The target is an archaeal ribonucleoprotein, or possibly one domain of it. The site centres on a strand near its C-terminus, together with its N-terminal helix and nearby loops.

Target sequence: MEPSRKPLNMLARQLNSYISVMLKNGVEYKGTMIHCDSYMNVILDKASEHYNGELIANYGQILVRGNNILYIILDATRKK

Starting minibinder, 92 residues: DIAGAVIVNFSDKKVARKVIRIVKKEGNLDESVDEDVEPAYLLIEKDKKGKLAFVLWLGDDDNNYAILSKKAIKKVKKLLKKVAKTLKDFLN

Folding the sequences together gives this model.
Amino acid sequence: MEPSRKPLNMLARQLNSYISVMLKNGVEYKGTMIHCDSYMNVILDKASEHYNGELIANYGQILVRGNNILYIILDATRKK
Amino acid sequence: DIAGAVIVNFSDKKVARKVIRIVKKEGNLDESVDEDVEPAYLLIEKDKKGKLAFVLWLGDDDNNYAILSKKAIKKVKKLLKKVAKTLKDFLN
């Protein structure tokens, strides 16, 4: 097994990186992931909320529960 | 060169079962694998040419995964476009 290809290990390697998180209800959060765990719960710093591509709100830090996440986009091309 | 990656969380067990059954039918996963196993994640990587690689990860076992064949990717991509419509742009 390649540990770097396991999804939660790949997520953990993106700690302190900008990610996008799409929820089952259609809300998208974007921010710097400062915490993740084995249940895919994540904390985003400087988070923004989006719906239909439009910015709805900005937050400081938010917790996103893994059971509400539909998918996470890891943007390997995003700069530091 | 990886242009992007997506981790899909299969919290909807009906969708997870459909994906697992596709992967079994295409021979990429042993038929004996429990279709109700949790967690179930799909790792999708896209290269700079837009070519997709799919790996299905099942449970907490570091060895329980399947690399999807081209035929399995086609079928799973069609399913994902229906049930996770916001992924259409990434999957195209």

The binder's first strand pairs with the target's Leu70 to Leu74 through backbone hydrogen bonds. Each round changes one binder residue in the parent sequence, the best design up to that point. Every structure and binding outcome here is a computed prediction, and nothing has been measured.

## Round 1: Ser11Thr

The binder's Ser11, in a loop, hydrogen-bonds to target Lys24. Is Ser11Thr bad news for binding?

Prediction: No, modelled binding rises, and Thr11 joins the parent sequence. Threonine keeps the hydrogen bond and also rests against target Asn67, so its extra methyl group probably adds useful packing.

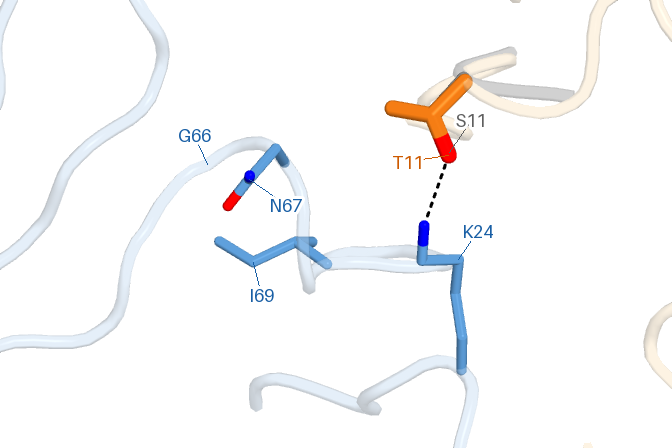
Ser11Thr, with the old side chain gray, the new one orange, and target Lys24, Gly66, Asn67 and Ile69 blue. Here and below, any dashes link polar atoms that lie close in one sampled model; the discussion ignores those that don't recur across predictions.

## Round 2: Leu43Gly

Leu43, on the binder's second strand, lies against target Arg5 and Met10. Would Leu43Gly help or hurt the interaction?

Prediction: It is expected to hurt badly. Glycine only grazes target Pro7, and binder Tyr41 loses target Leu8. Despite new contacts elsewhere, removing the side chain likely leaves a gap and loosens the strand.

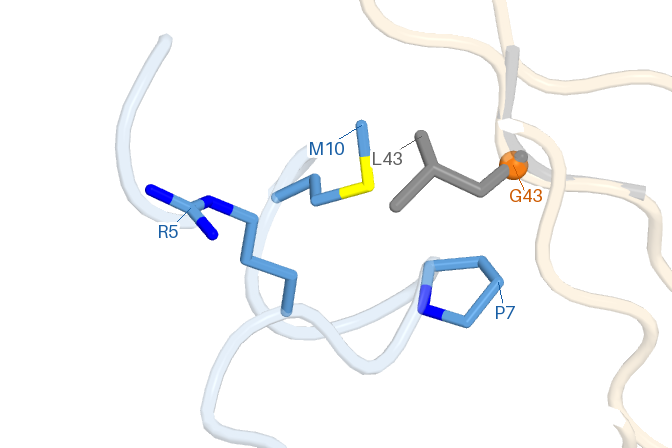
Leu43Gly beside target Arg5, Pro7 and Met10.

## Round 3: Ile7Thr

Ile7, on the binder's first strand, touches target Pro7, Leu11 and Leu74 and pairs with the backbone of target Ile72. Would Ile7Thr make the design bind any differently?

Prediction: Yes, computed binding is far weaker. The binder cannot be placed reliably, so its new contacts are unknown. A smaller, polar side chain plausibly suits this hydrophobic patch poorly.

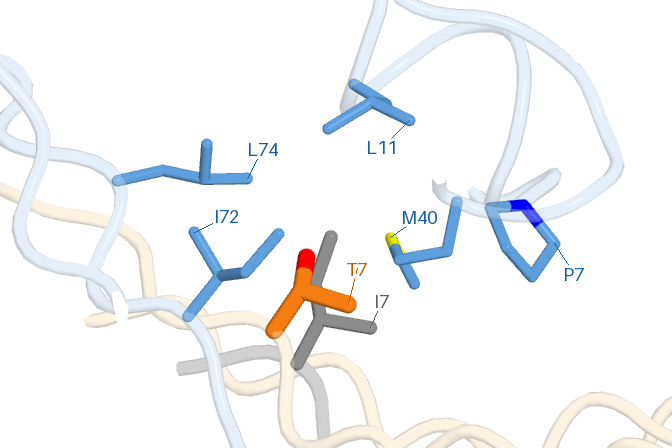
Ile7Thr with target Pro7, Leu11, Ile72 and Leu74.

## Round 4: Ile7Val

The parent sequence retains Ile7 among target Pro7, Leu11 and Leu74. Is Ile7Val bad news for binding?

Prediction: Yes, predicted binding suffers greatly. Valine keeps the backbone bond and target Pro7 but reaches neither leucine, suggesting that this position needs length as well as hydrophobicity.

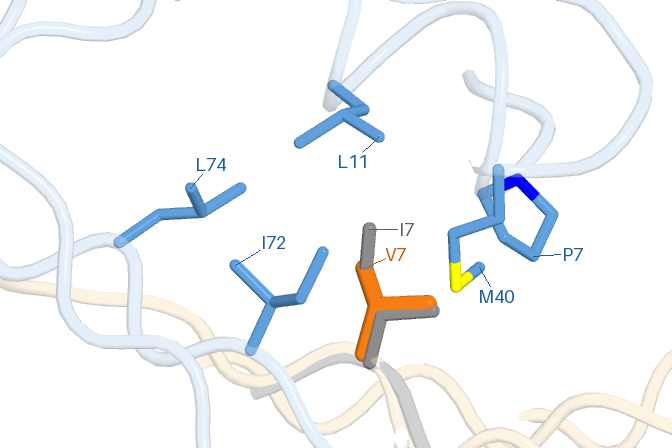
Ile7Val with target Pro7, Leu11, Ile72 and Leu74.

## Round 5: Ala5Ile

Ala5, on the binder's first strand, shares a backbone hydrogen bond with target Leu74. Would Ala5Ile help or hurt?

Prediction: It is expected to help, and Ile5 is carried forward. The bond remains, and the larger side chain nestles against target Met10, Leu74 and Ala76, probably burying nonpolar surface that alanine leaves open. Elsewhere, binder Trp57 gains target Met1 while binder Leu43 loses target Arg5.

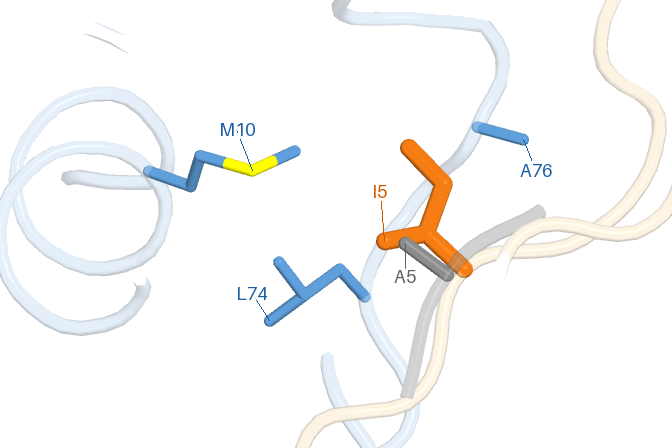
Ala5Ile beside target Met10, Leu74 and Ala76.

## Round 6: Asp60Glu

The binder's loop residue Asp60 hydrogen-bonds through its backbone to target Lys6. Would Asp60Glu alter binding?

Prediction: No, modelled binding is essentially unchanged, and Asp60 stays. Glutamate preserves both the charge and the backbone bond, so the extra length seems to matter little.

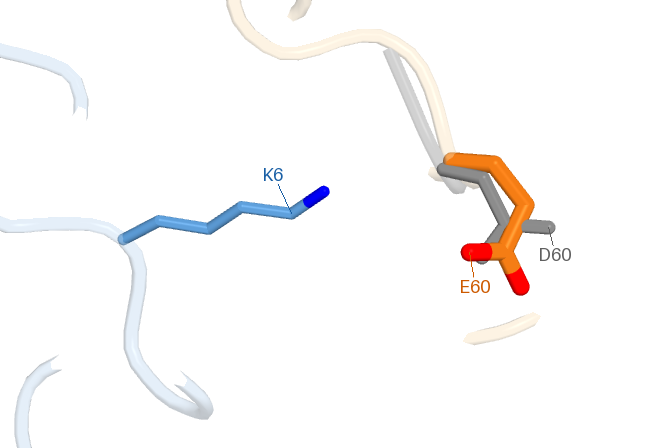
Asp60Glu next to target Lys6.

## Round 7: Ile2Asp

Ile2, in the binder's opening loop, only brushes target Ala76. Is Ile2Asp bad news for binding?

Prediction: No, the predicted effect is neutral, and Ile2 stays. Aspartate grazes target Lys80, while binder Ile5 loses target Ala76. This position is probably too peripheral to contribute much.

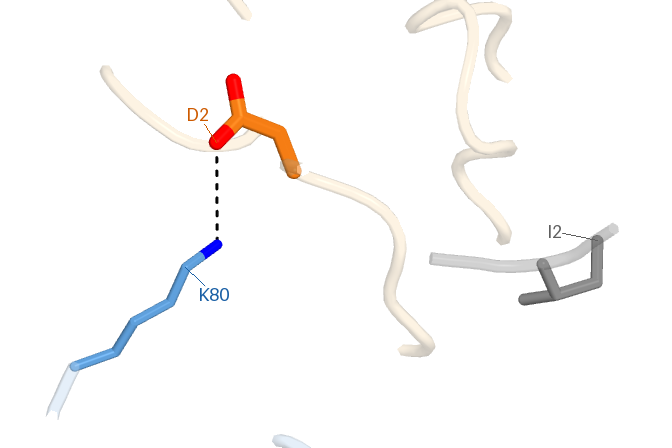
Ile2Asp near target Lys80, with the old binder overlaid on the new pose.

## Round 8: Asp62Trp

Asp62, in a binder loop, forms a salt bridge with target Lys6. Would Asp62Trp help or hurt?

Prediction: It hurts computed binding severely. Tryptophan leans on that lysine, but the salt bridge disappears, as does the hydrogen bond from binder Asp60. Packing apparently cannot replace these polar interactions.

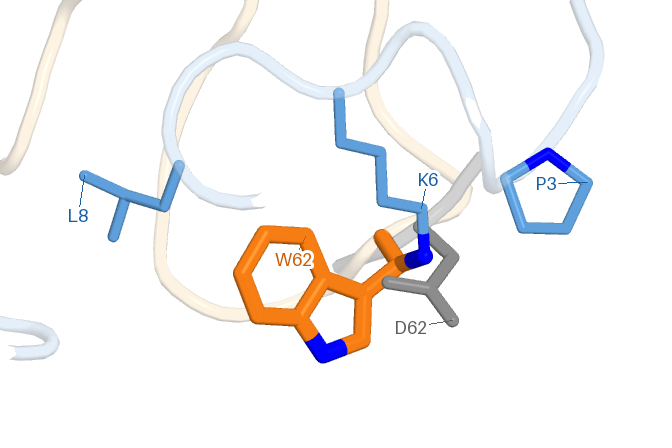
Asp62Trp with target Pro3, Lys6 and Leu8.

## Round 9: Asn9Ile

Asn9, on the binder's first strand, touches target Met40, hydrogen-bonds to the backbone of target Gly66 and Ile69, and pairs backbone to backbone with target Leu70. Would Asn9Ile make a difference?

Prediction: No, expected binding is about the same, and Asn9 stays. Isoleucine keeps the backbone pairing and contacts target Met40 and Ile69, so the side-chain hydrogen bonds appear dispensable.

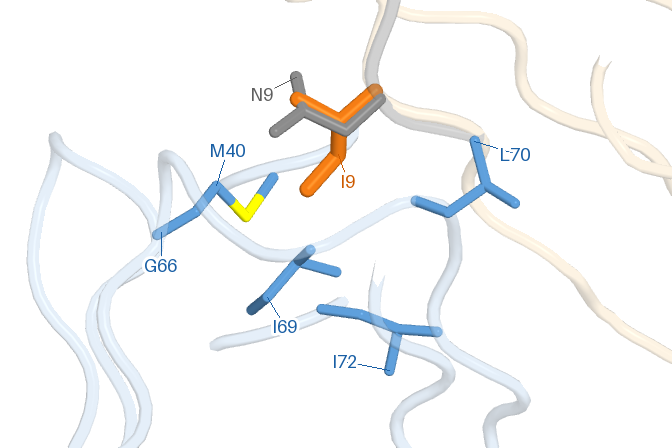
Asn9Ile among target Met40, Gly66, Ile69 and Leu70.

## Round 10: Val55Thr

Val55, on the binder's third strand, rests on target Met1. Is Val55Thr bad news for binding?

Prediction: No, modelled binding holds steady, and Val55 stays. The similarly shaped threonine makes only a glancing contact with target Arg5, suggesting that valine's packing contributes little.

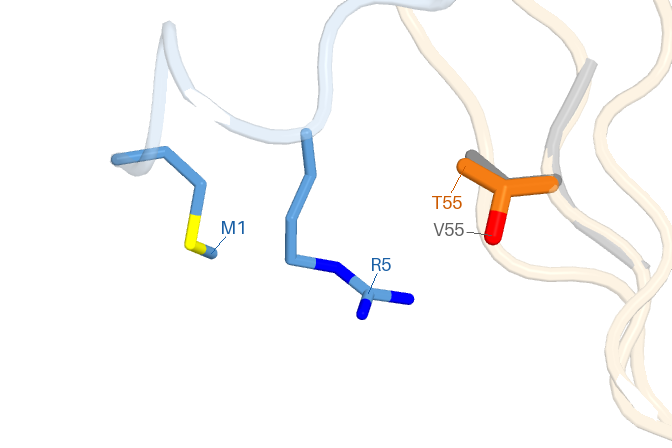
Val55Thr near target Met1 and Arg5.

## Round 11: Val6Phe

Val6, on the binder's first strand, sits against target Tyr71 and Ile73. Would Val6Phe help or hurt?

Prediction: It is expected to hurt greatly. Phenylalanine touches the same residues, and binder Thr86 even gains packing with target Tyr71, so the contacts do not explain the drop. The ring may be too bulky.

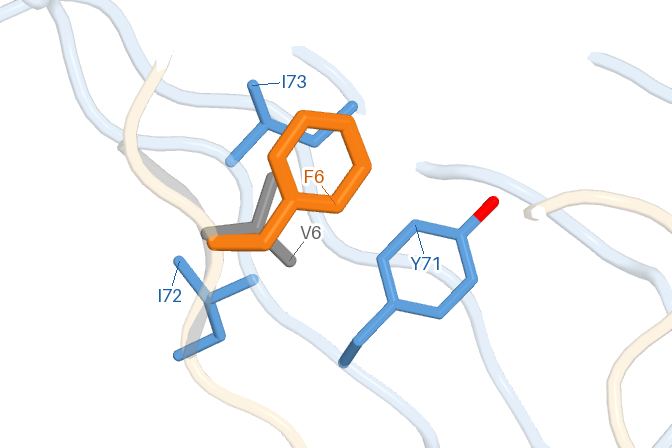
Val6Phe beside target Tyr71, Ile72 and Ile73.

## Round 12: Asn9Ser

The binder's Asn9 still engages target Met40, Gly66, Ile69 and Leu70. Would Asn9Ser leave the design binding any differently from the parent sequence?

Prediction: No, predicted binding hardly moves, and Asn9 stays. Serine retains only the backbone bond to target Leu70, which again seems to be what matters here.

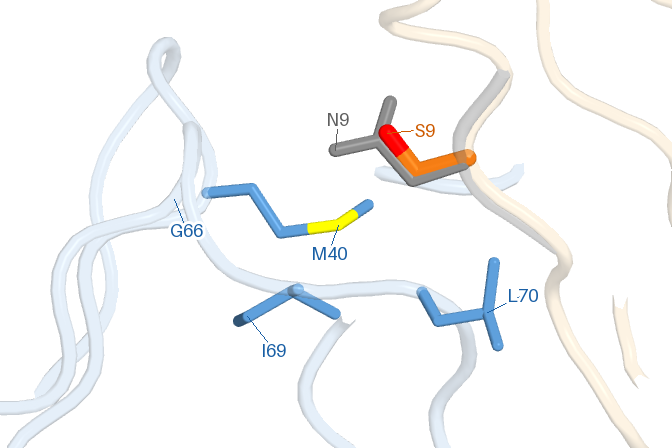
Asn9Ser among target Met40, Gly66, Ile69 and Leu70.

## Round 13: Leu43Phe

The binder's Leu43 now contacts only target Met10. Is Leu43Phe bad news for binding?

Prediction: Yes, computed binding falls sharply. The ring reaches target Pro7 and Met10, but binder Ile5, Val6 and Thr11 lose target Ala76, Tyr71 and Asn67, respectively. The added bulk may nudge the paired strand out of position.

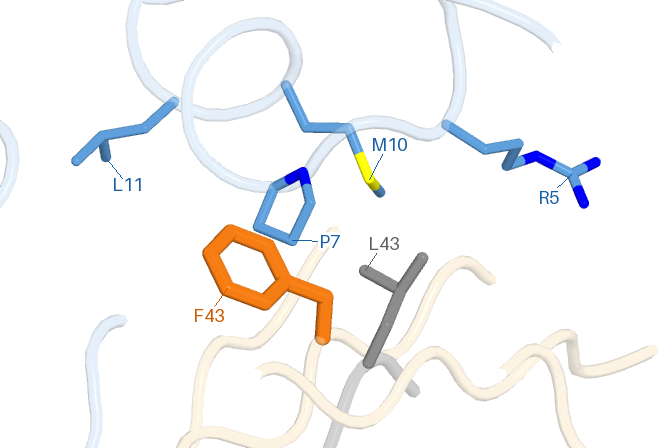
Leu43Phe with target Arg5, Pro7, Met10 and Leu11.

## Round 14: Val6Thr

The binder's Val6 remains against target Tyr71 and Ile73. Would Val6Thr help or hurt?

Prediction: It hurts modelled binding. Threonine keeps both contacts, but binder Ile7 loses target Leu74. Since the shape is similar, the likely cost is a hydroxyl group in nonpolar surroundings.

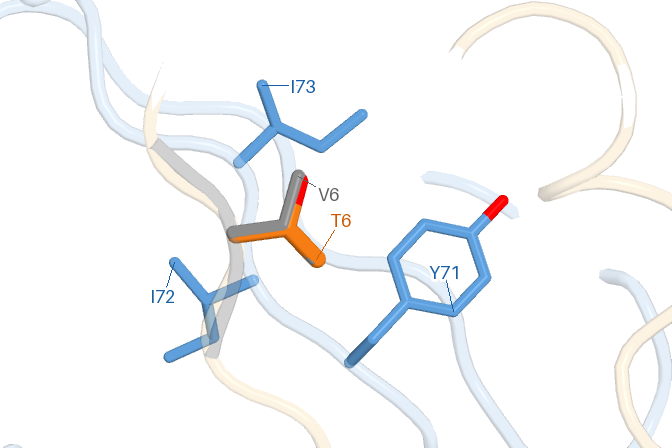
Val6Thr beside target Tyr71, Ile72 and Ile73.

## Round 15: Ile7Tyr

The binder's Ile7 now touches target Pro7 and Leu74 and pairs with target Ile72. Would Ile7Tyr alter binding?

Prediction: Yes, expected binding is much weaker. Tyrosine keeps the backbone bond and target Pro7 but trades target Leu74 for Met40, and several other contacts rearrange. Its large ring probably fits this space poorly.

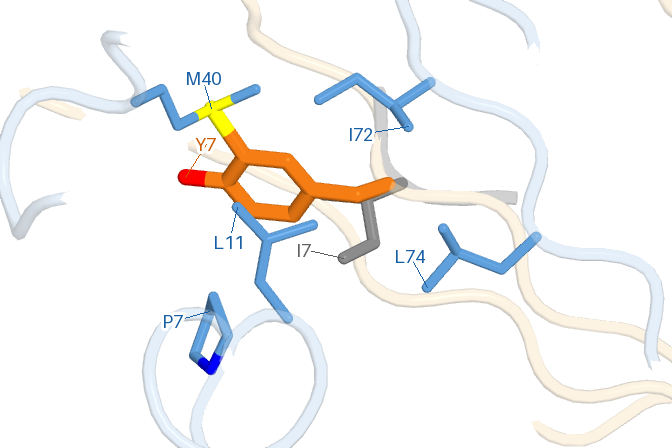
Ile7Tyr with target Pro7, Leu11, Met40, Ile72 and Leu74.

## Round 16: Ile5Gly

The binder's Ile5 covers target Met10, Leu74 and Ala76. Is Ile5Gly bad news for binding?

Prediction: Yes, predicted binding suffers. Glycine keeps only the backbone bond to target Leu74, and binder Val55, Trp57 and Ile67 lose target Met1. Lost packing and a more flexible strand are plausible causes.

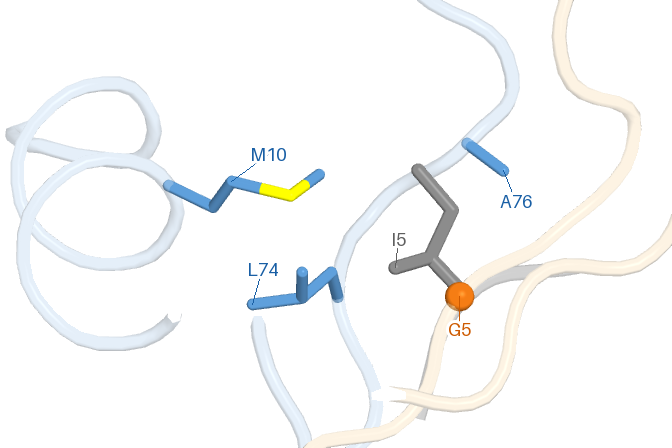
Ile5Gly beside target Met10, Leu74 and Ala76.

## Round 17: Leu87Gln

Leu87, in the binder's third helix, leans on target Tyr71. Would Leu87Gln help or hurt?

Prediction: It is expected to hurt badly. Glutamine still touches the tyrosine, but binder Ala84 loses target Leu70 and binder Ile5 loses target Ala76. A polar amide probably anchors this helix less well.

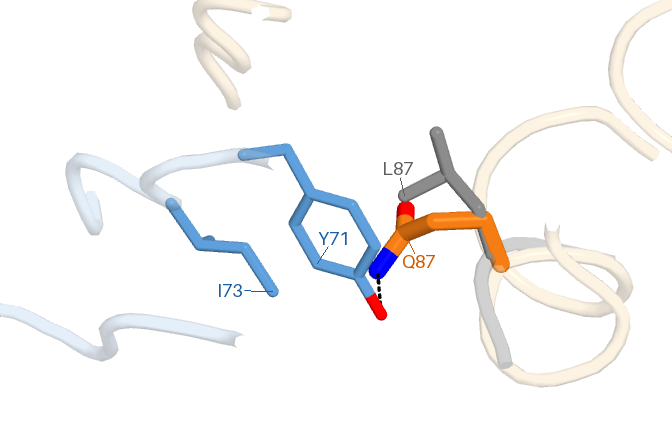
Leu87Gln near target Tyr71 and Ile73.

## Round 18: Gly59Glu

Gly59, in a binder loop, just skims target Lys6. Would Gly59Glu make a difference?

Prediction: Yes, computed binding is weaker. Glutamate finds no stable partner on the target, so the contacts offer little explanation. The loop may need glycine's backbone freedom.

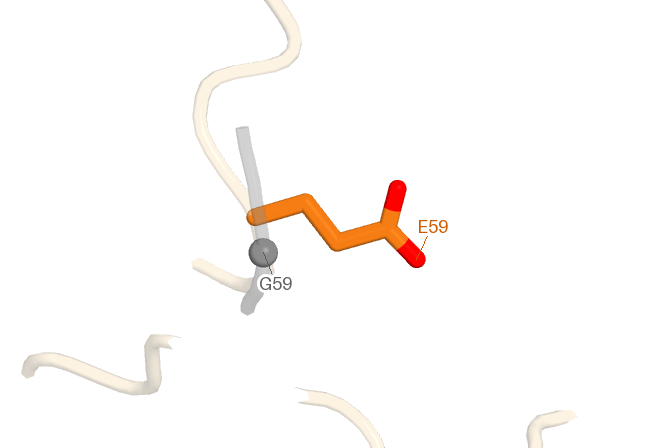
Gly59Glu, with no target residue close enough to be drawn.

## What this target wants

The best design carries Ser11Thr and Ala5Ile and is predicted to bind far better than the starting design, with a confidently modelled interface.

Final sequence: DIAGIVIVNFTDKKVARKVIRIVKKEGNLDESVDEDVEPAYLLIEKDKKGKLAFVLWLGDDDNNYAILSKKAIKKVKKLLKKVAKTLKDFLN

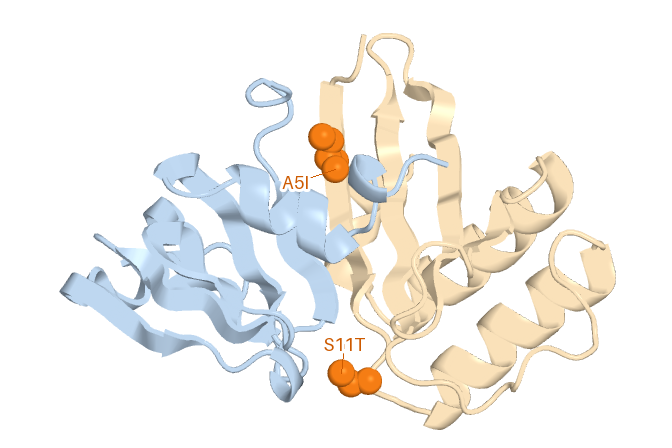
The final complex, with the target pale blue, the binder pale orange, and the Ala5Ile and Ser11Thr side chains as orange spheres.

The predictions favor a binder strand that pairs with target Leu70, Ile72 and Leu74 and carries closely fitting hydrophobic side chains: Ile5, Val6 and Ile7. Around it, they favor binder Leu43 against target Met10, binder Leu87 against target Tyr71, binder Thr11 by target Lys24 and Asn67, and the acidic binder Asp62 opposite target Lys6. The binder's Tyr41, Glu45, Trp57 and Thr86 also line the interface, but no round tests them.

Binder positions 2, 9, 55 and 60 tolerate the changes tried. The predictions argue against shrinking or enlarging positions 7 and 43, putting aromatic rings at 6 or 62, adding polar groups at 6, 7 or 87, stripping the side chain from 5, and replacing Gly59 with glutamate.